Engineer: The target is a quercetin dioxygenase-like cupin family protein from Bacteroidota: MKQSKEFLLHKEIAVETVGNGVTRQIFGYNSQILLAKITFEKGSIGDVHQHPHVQTSYIESGKFEVMINNSKQILEKGDGFFVPGDTDHGVVCLEAGVIIDTFTPAREDFLK

The starting binder is a nanobody: EVQLVESGGGLVQAGGSLRLSCVASGIGVRMIANAWYRQPPGNERDWVATIFGESTYYADSVKGRFTVSRDNAKNTLYLQMNSLEPEDTATYYCWDVDRMIWGQGTLVTVSS

Computed backbone of the complex, before any changes:
Amino acid sequence: MKQSKEFLLHKEIAVETVGNGVTRQIFGYNSQILLAKITFEKGSIGDVHQHPHVQTSYIESGKFEVMINNSKQILEKGDGFFVPGDTDHGVVCLEAGVIIDTFTPAREDFLK
Amino acid sequence: EVQLVESGGGLVQAGGSLRLSCVASGIGVRMIANAWYRQPPGNERDWVATIFGESTYYADSVKGRFTVSRDNAKNTLYLQMNSLEPEDTATYYCWDVDRMIWGQGTLVTVSS
Repeated sequence: MKQSKEFLLHKEIAVETVGNGVTRQIFGYNSQILLAKITFEKGSIGDVHQHPHVQTSYIESGKFEVMINNSKQILEKGDGFFVPGDTDHGVVCLEAGVIIDTFTPAREDFLK
Repeated sequence: EVQLVESGGGLVQAGGSLRLSCVASGIGVRMIANAWYRQPPGNERDWVATIFGESTYYADSVKGRFTVSRDNAKNTLYLQMNSLEPEDTATYYCWDVDRMIWGQGTLVTVSS
């Protein structure tokens, strides 16, 4: 699998539309790990699928209701959440903002 | 191919009610994360309501007047609109998050 550059400048990273009101920039990665910056508009929904990758996420800005299996929690700037592998999860953007997602192993489906 | 078809729009007087439907068709269709958006004449598409699992979320402008719901047996998303105001005049669109598809829209006109 490919490896990213060591330094990733946001102005040089492609912004990919991945849903209505949802964009993604892929930052650092190799086969073992991937970090992505996901930007949401109010009302947009992110990722309602499960995946085998373990995910840890951080709310950089905005406000979100995060659902993991049958549990839900409103999170805001400075909060985080953890998603074990093969676990249904998703987010609803309540106030426009940014979530930083890290996956292990890397989400190869993002690296087309 | 999966399609979304909205219906139930029409002309209604201020203070009235309408119920919109969005039927999803196709093999293996399941609605989990869905939203209603609206596009007022000459304006951009605005978020109205979101349903994710059993949770519902509303834009401030419609909270208390509109109710989103889903019937999974019929693969149908509903938007019950009460106490309609002329400002609610718009084409209403159904959005399916997982499939990243829009319906064709149904026009709601609210007269004074």

Where do they meet?

Analyst: On a patch of target strands and adjoining loops. The binder's CDR2 covers target Ile45, Val48, Met67, Val92 and Leu94, with Glu65 and Lys72 alongside. CDR1 also touches Ile45, while CDR3 and the framework extend to target Val18, Gly19 and Asn20. Numbering is sequential along each chain, not an antibody scheme. All structures and changes in binding here are computed, not measured.

Engineer: The first mutant has N34Q, F52M and D98Q. Binder Asn34 grazes target Ile45, Phe52 rests on Val48, Met67, Gly90 and Val92, and Asp98 touches His49. What happens?

Analyst: Computed binding goes down sharply, and the mutant has no reliable placement on the target. Without new contacts to inspect, the loss cannot be assigned to any one mutation.

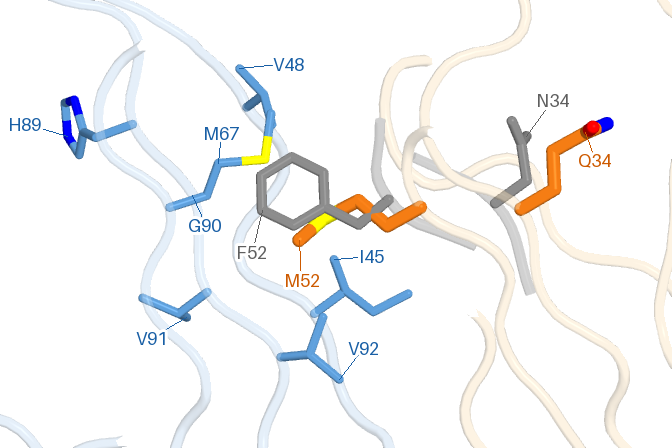
F52M and N34Q near target Ile45, Val48, Met67 and Val92, with old side chains gray, new ones orange and target residues blue. Here and below, any dashes link polar atoms that lie close in one sampled model; the text counts only contacts that most of the models share.

Engineer: What about S55T with Y57F? Binder Ser55 hydrogen-bonds to target Lys72, and Tyr57 hydrogen-bonds to Glu65 while lying against Val92 and Leu94.

Analyst: This is expected to be a much weaker binder, and its position is uncertain. Phenylalanine lacks the hydroxyl that bonds to Glu65, a plausible cost, though threonine's extra methyl could also matter.

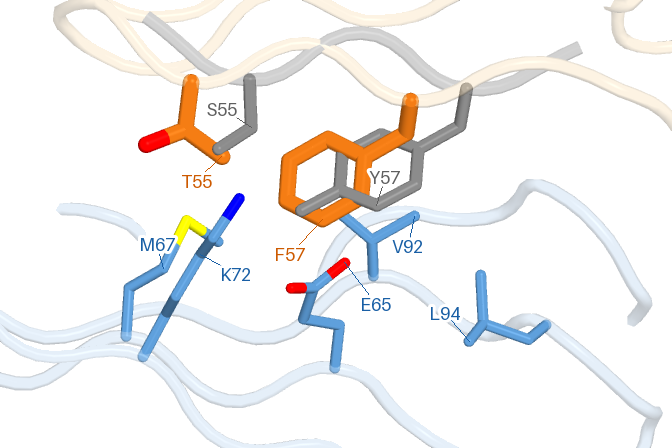
Y57F and S55T with target Glu65, Lys72, Val92 and Leu94.

Engineer: And N34E, Y57H and V97I? Binder Asn34 brushes target Ile45, Val97 leans on it, and Tyr57 meets Glu65, Val92 and Leu94.

Analyst: The modelled interface deteriorates badly, leaving no trustworthy arrangement. Histidine may be too short to replace tyrosine's bond to Glu65, but the other mutations cloud that inference.

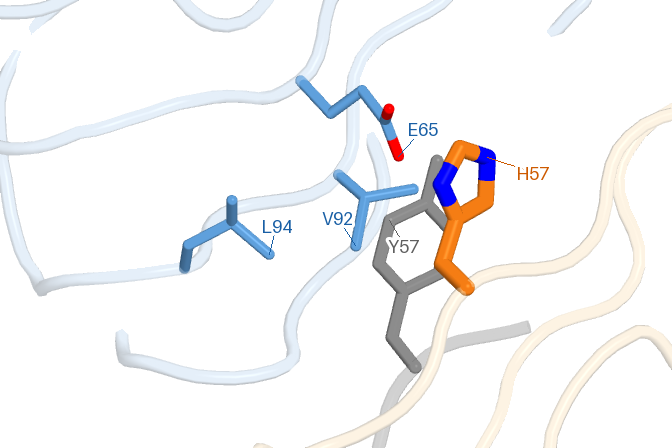
Y57H beside target Glu65, Val92 and Leu94.

Engineer: Next come I32N, V97N and D98H. Binder Ile32 has no lasting target contact, Val97 touches Ile45, and Asp98 touches His49.

Analyst: Computed binding goes up, so this becomes the running best. Asn97 stays against target Ile45 and adds a hydrogen bond to its backbone. His98 bonds through its own backbone to target Asp47, while Asn32 remains unengaged. The added polar pairing probably helps, as might removing an acid near Asp47.

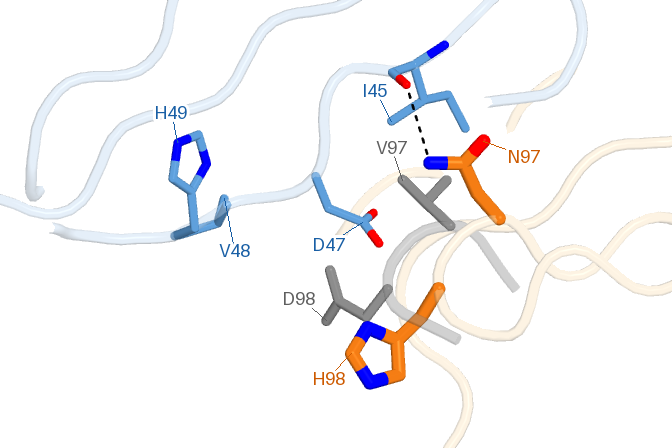
V97N and D98H with target Ile45, Asp47, Val48 and His49.

Engineer: On that background, how do F52I and Y57R fare? Binder Phe52 now touches target Ile45 and Asp47 as well as Val48, Met67, Gly90 and Val92. Tyr57 still meets Glu65, Val92 and Leu94.

Analyst: They are expected to hurt greatly, and no dependable complex emerges. Arginine could in principle pair with Glu65, but the mutant gives up both aromatic rings over a hydrophobic surface.

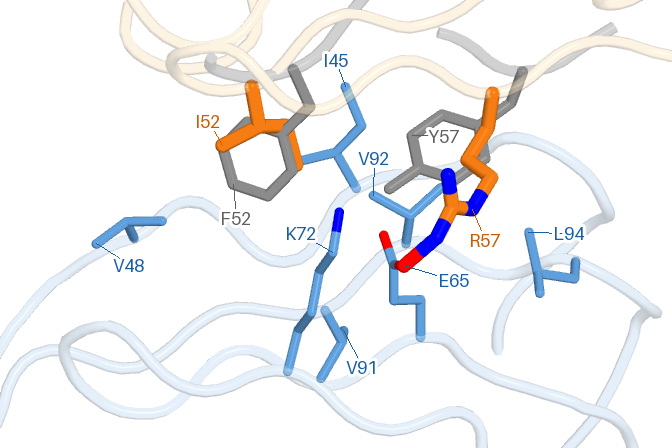
F52I and Y57R near target Ile45, Val48, Glu65, Val92 and Leu94.

Engineer: Suppose Y57R comes with N97D instead, replacing the binder's tyrosine at target Glu65 and its asparagine bonded to the Ile45 backbone?

Analyst: Computed binding drops steeply, with no settled placement. Besides the loss of tyrosine, aspartate cannot donate a side-chain hydrogen bond and would bring negative charge near target Asp47. Either mutation might be responsible.

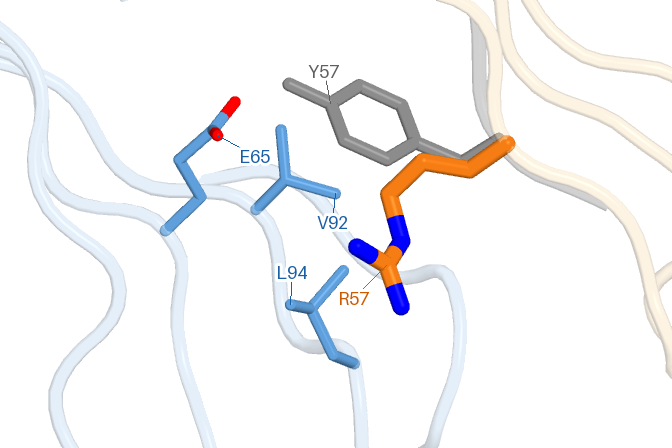
Y57R overlaid on the earlier design's pose, with target Glu65, Val92 and Leu94.

Engineer: What of N34S, F52Y and Y57R? Binder Asn34 skims target Ile45, Phe52 covers the patch around Val48 and Met67, and Tyr57 bonds to Glu65.

Analyst: A far weaker binder is expected, again without a credible position. Y57R recurs in these losses, which casts suspicion on it, although it always has company.

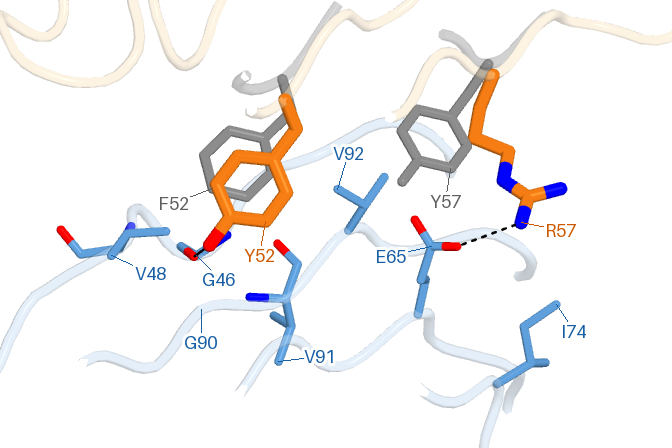
F52Y and Y57R with target Val48, Glu65, Val91 and Val92.

Engineer: In CDR3, N97I and H98M replace the residues bonded to target Ile45 and Asp47. How does that go?

Analyst: The modelled interface deteriorates severely, and the binder's location is unclear. Isoleucine cannot make Asn97's side-chain hydrogen bond, and its bulk may fit poorly. Methionine's share is unknown.

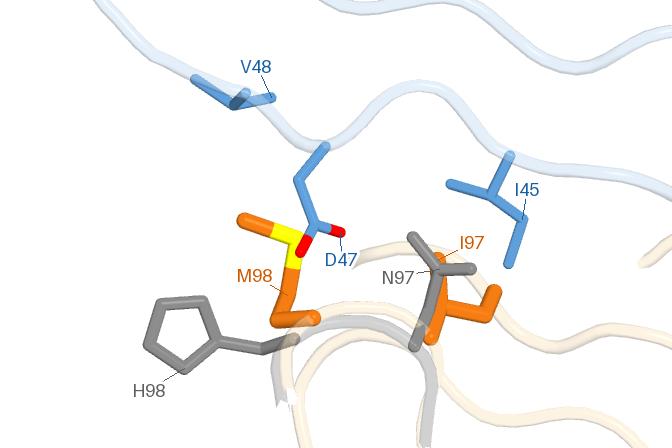
N97I and H98M overlaid on the earlier design's pose, with target Ile45, Asp47 and Val48.

Engineer: Now F52M with S55D, where binder Phe52 covers the target's hydrophobic patch and Ser55 bonds to Lys72?

Analyst: Computed binding is essentially unchanged, and the running best stays. Met52 keeps contact with target Ile45, Met67 and Val92, so an aromatic ring seems dispensable here. Asp55 forms a salt bridge with target Lys72 but sits close to Glu65, so attraction and repulsion may cancel.

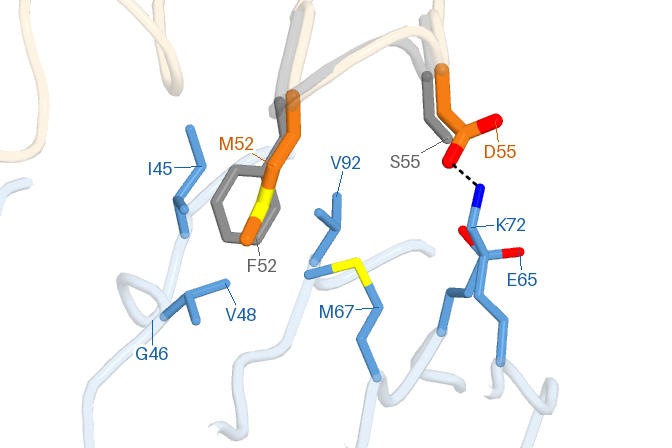
F52M and S55D with target Ile45, Glu65, Met67, Lys72 and Val92.

Engineer: How about A33G and S55Y? Binder Ala33 sits against target Ile45, and Ser55 has its bond to Lys72.

Analyst: This pair is expected to hurt. Gly33 only grazes target Ile45 and Asp47. Tyr55 lies against Met67 and Lys72 without the hydrogen bond, so its added surface may not repay what is lost.

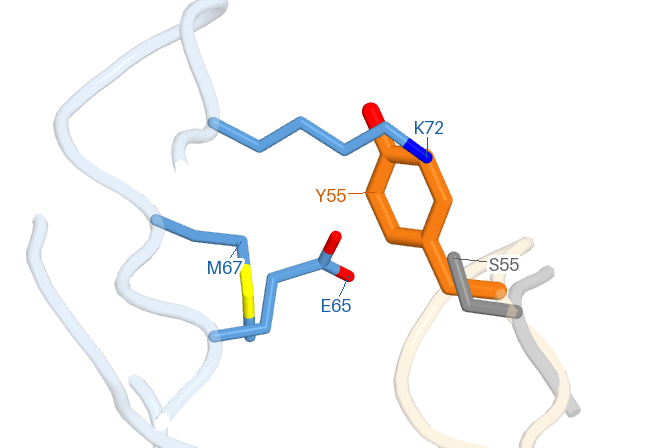
S55Y beside target Glu65, Met67 and Lys72.

Engineer: And F52L with G53R? Binder Phe52 spans the patch from target Ile45 to Val92, while Gly53 makes no regular contact.

Analyst: The modelled interface improves, and both mutations enter the running best. Leu52 retains target Ile45, Val48, Met67 and Val92. Arg53 lies along Val48 and forms a salt bridge with target Asp88, and binder Thr50 gains contact with Val92. Leucine probably preserves the hydrophobic core while arginine uses an acid at its edge, though their effects are not separated.

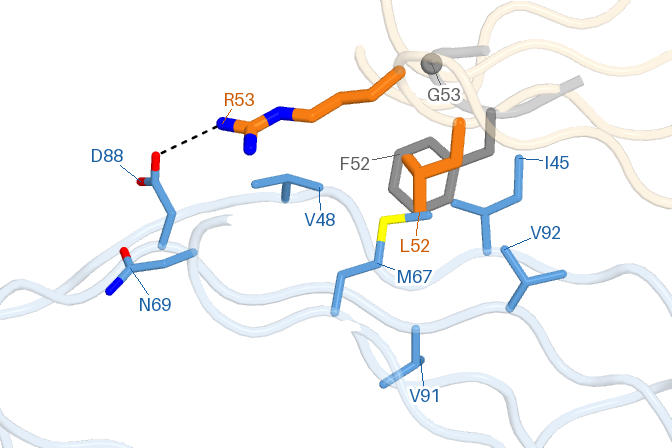
F52L and G53R with target Ile45, Val48, Met67, Asp88 and Val92.

Engineer: Next are T50A, L52N and Y57K. Binder Thr50 bonds to the target's Gly43 backbone and touches Ile45 and Val92. Leu52 covers the hydrophobic patch, and Tyr57 meets Glu65.

Analyst: Computed binding falls a long way, and no convincing complex forms. The mutant removes hydrogen-bonding hydroxyls and puts a polar amide on nonpolar surface, any of which could be costly.

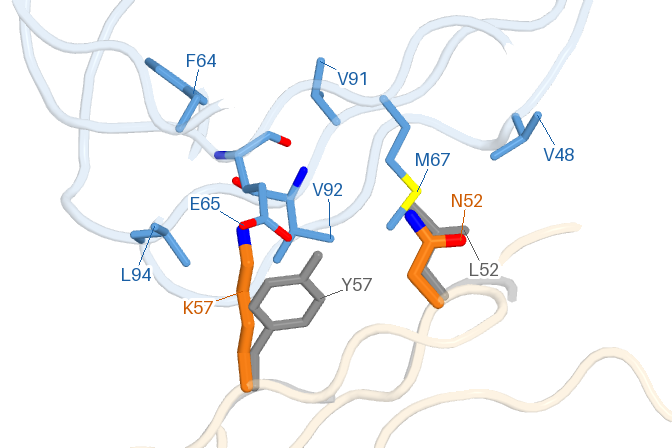
L52N and Y57K overlaid on the earlier design's pose, with target Val48, Glu65, Met67 and Val92.

Engineer: What do T50N and S55K do, replacing the binder's hydrogen-bond partners for target Gly43 and Lys72?

Analyst: They are expected to hurt badly, and the placement is unresolved. Lys55 would face another positive charge in Lys72, while asparagine may not reproduce threonine's snug fit.

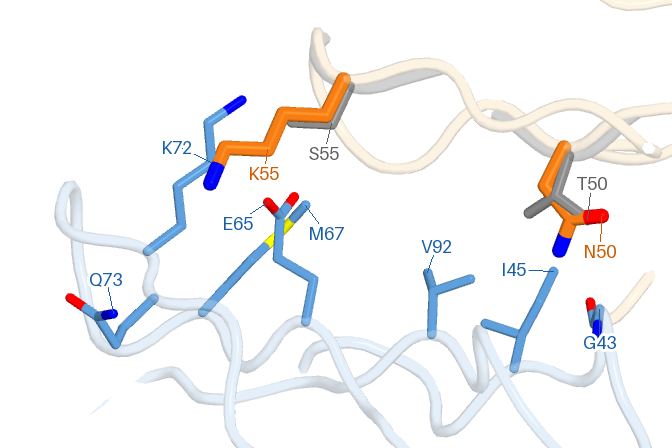
T50N and S55K overlaid on the earlier design's pose, with target Gly43, Ile45, Glu65 and Lys72.

Engineer: Then L52M with N97D? Binder Leu52 touches target Ile45, Val48, Met67 and Val92, and Asn97 now bonds to Asp47 as well as the Ile45 backbone.

Analyst: The mutant is expected to be a weaker binder. Met52 stays on the patch but trades Ile45 for Val91. Asp97 bonds to the backbone of target Asp47, yet loses the Ile45 bond and brings like charges together. Binder His98 also loses its bond to Asp47, although Asn32 gains one. Repulsion probably contributes.

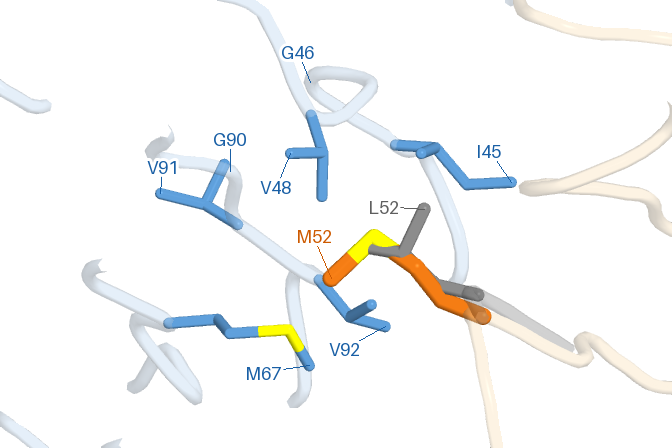
L52M with target Ile45, Val48, Met67, Val91 and Val92.

Engineer: What about V29A and M100L? Binder Val29 has no persistent target contact, and Met100 rests on Val18 and Gly19.

Analyst: The modelled interface holds about level, so neither is kept. Ala29 remains uninvolved, Leu100 only brushes the same target residues, and binder His98 gains a backbone bond to Asp47. This edge appears to tolerate a looser fit.

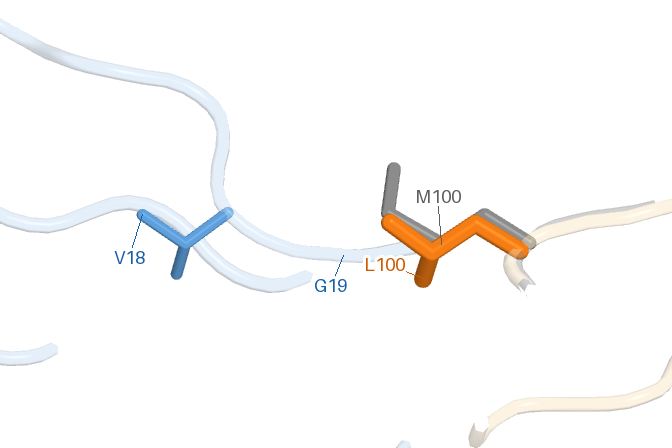
M100L beside target Val18 and Gly19.

Engineer: And A33G with H98N, where binder Ala33 touches target Ile45 and His98 bonds to Asp47?

Analyst: This is expected to be a stronger binder, and it becomes the running best. Gly33 and Asn98 both use their backbones to bond to target Asp47. Binder Asn32 now touches Asp47 and bonds to the Val48 backbone. Losing the methyl may let CDR1 settle closer, but A33G also appears in the weaker mutant with S55Y, so its value may depend on its neighbours.

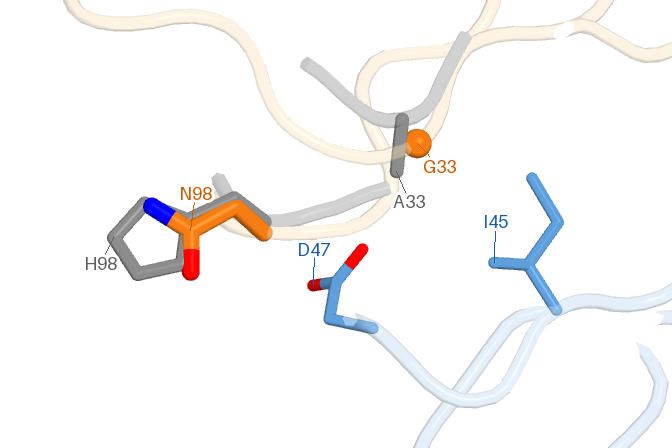
A33G and H98N with target Ile45 and Asp47.

Engineer: How do N97S and M100A fare? Binder Asn97 bonds to target Ile45 and Asp47, and Met100 lies on Val18 and Gly19.

Analyst: Computed binding goes down. Ser97 keeps a bond to Asp47 but loses the one to the Ile45 backbone, and Ala100 falls out of contact. Both side chains are probably too short for their former roles.

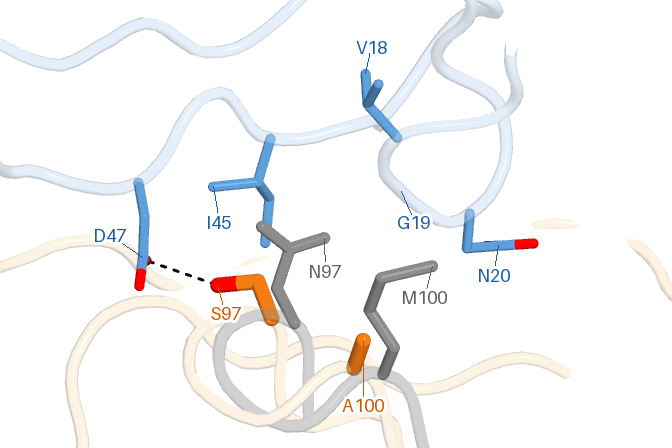
N97S and M100A with target Val18, Gly19, Ile45 and Asp47.

Engineer: What about L52I with S55D? Binder Leu52 touches target Ile45, Val48, Met67 and Val92, and Ser55 bonds to Lys72.

Analyst: The modelled interface deteriorates greatly. Ile52 keeps Val48 and Met67 and touches Asp47, but loses Ile45 and Val92. Asp55 again pairs with Lys72 close to Glu65. Since S55D is tolerated alongside F52M, isoleucine's branching near the backbone is the likelier problem, though the backgrounds differ.

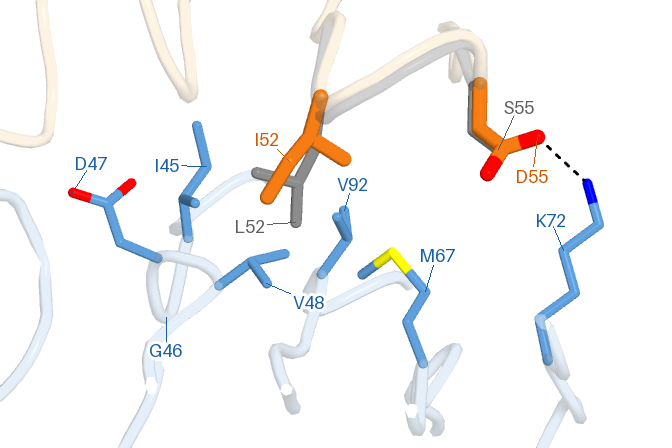
L52I and S55D with target Ile45, Val48, Met67, Lys72 and Val92.

Engineer: And R53Y with N97K? Binder Arg53 touches target Val48, bonds to the Asn69 backbone and pairs with Asp88. Asn97 bonds to Ile45 and Asp47.

Analyst: A much weaker binder is expected, with no reliable position. Tyrosine cannot keep the salt bridge, and lysine may be too long for asparagine's place despite the nearby acid.

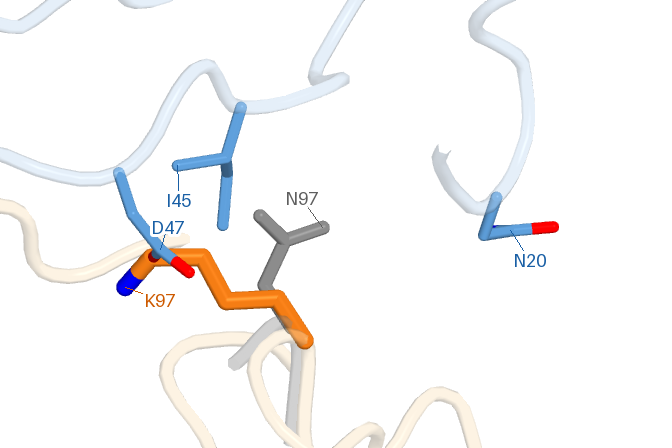
N97K overlaid on the earlier design's pose, with target Asn20, Ile45 and Asp47.

Engineer: Which design is best overall?

Analyst: The one carrying I32N, A33G, F52L, G53R, V97N and D98N, the last by way of histidine. It is expected to be a far stronger binder than the start, and its modelled interface is confident. Its sequence is: EVQLVESGGGLVQAGGSLRLSCVASGIGVRMNGNAWYRQPPGNERDWVATILRESTYYADSVKGRFTVSRDNAKNTLYLQMNSLEPEDTATYYCWDNNRMIWGQGTLVTVSS

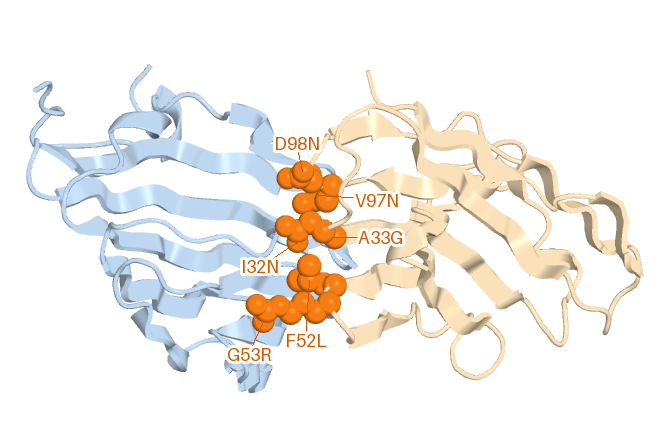
The final complex, with the target pale blue, the binder pale orange and side chains that differ from the start as orange spheres.

Engineer: So what does this target want from a binder?

Analyst: The predictions favor a hydrophobic centre with well-placed polar partners around it. At binder position 52, leucine suits target Ile45, Val48, Met67 and Val92, with phenylalanine and methionine workable in some settings. Tyr57 offers a ring for Val92 and Leu94 and a hydroxyl for Glu65. Every mutant replacing it fares far worse, though none changes it alone.

Around that centre, they favor binder Arg53 for target Asp88, and the small hydroxyl side chains of Thr50 and Ser55 for Gly43 and Lys72. Target Asp47 and the neighbouring backbone are best met by neutral asparagines at binder positions 32, 97 and 98, with glycine at 33. At the edge, binder 100 seems to need a sizeable nonpolar side chain, while framework Tyr37 keeps its bond to target Asn20.

The predictions argue against isoleucine or asparagine at binder 52, lysine or tyrosine at 55, and charged or bulky residues at 97. Those lessons all come from combined mutations, so they remain inferences.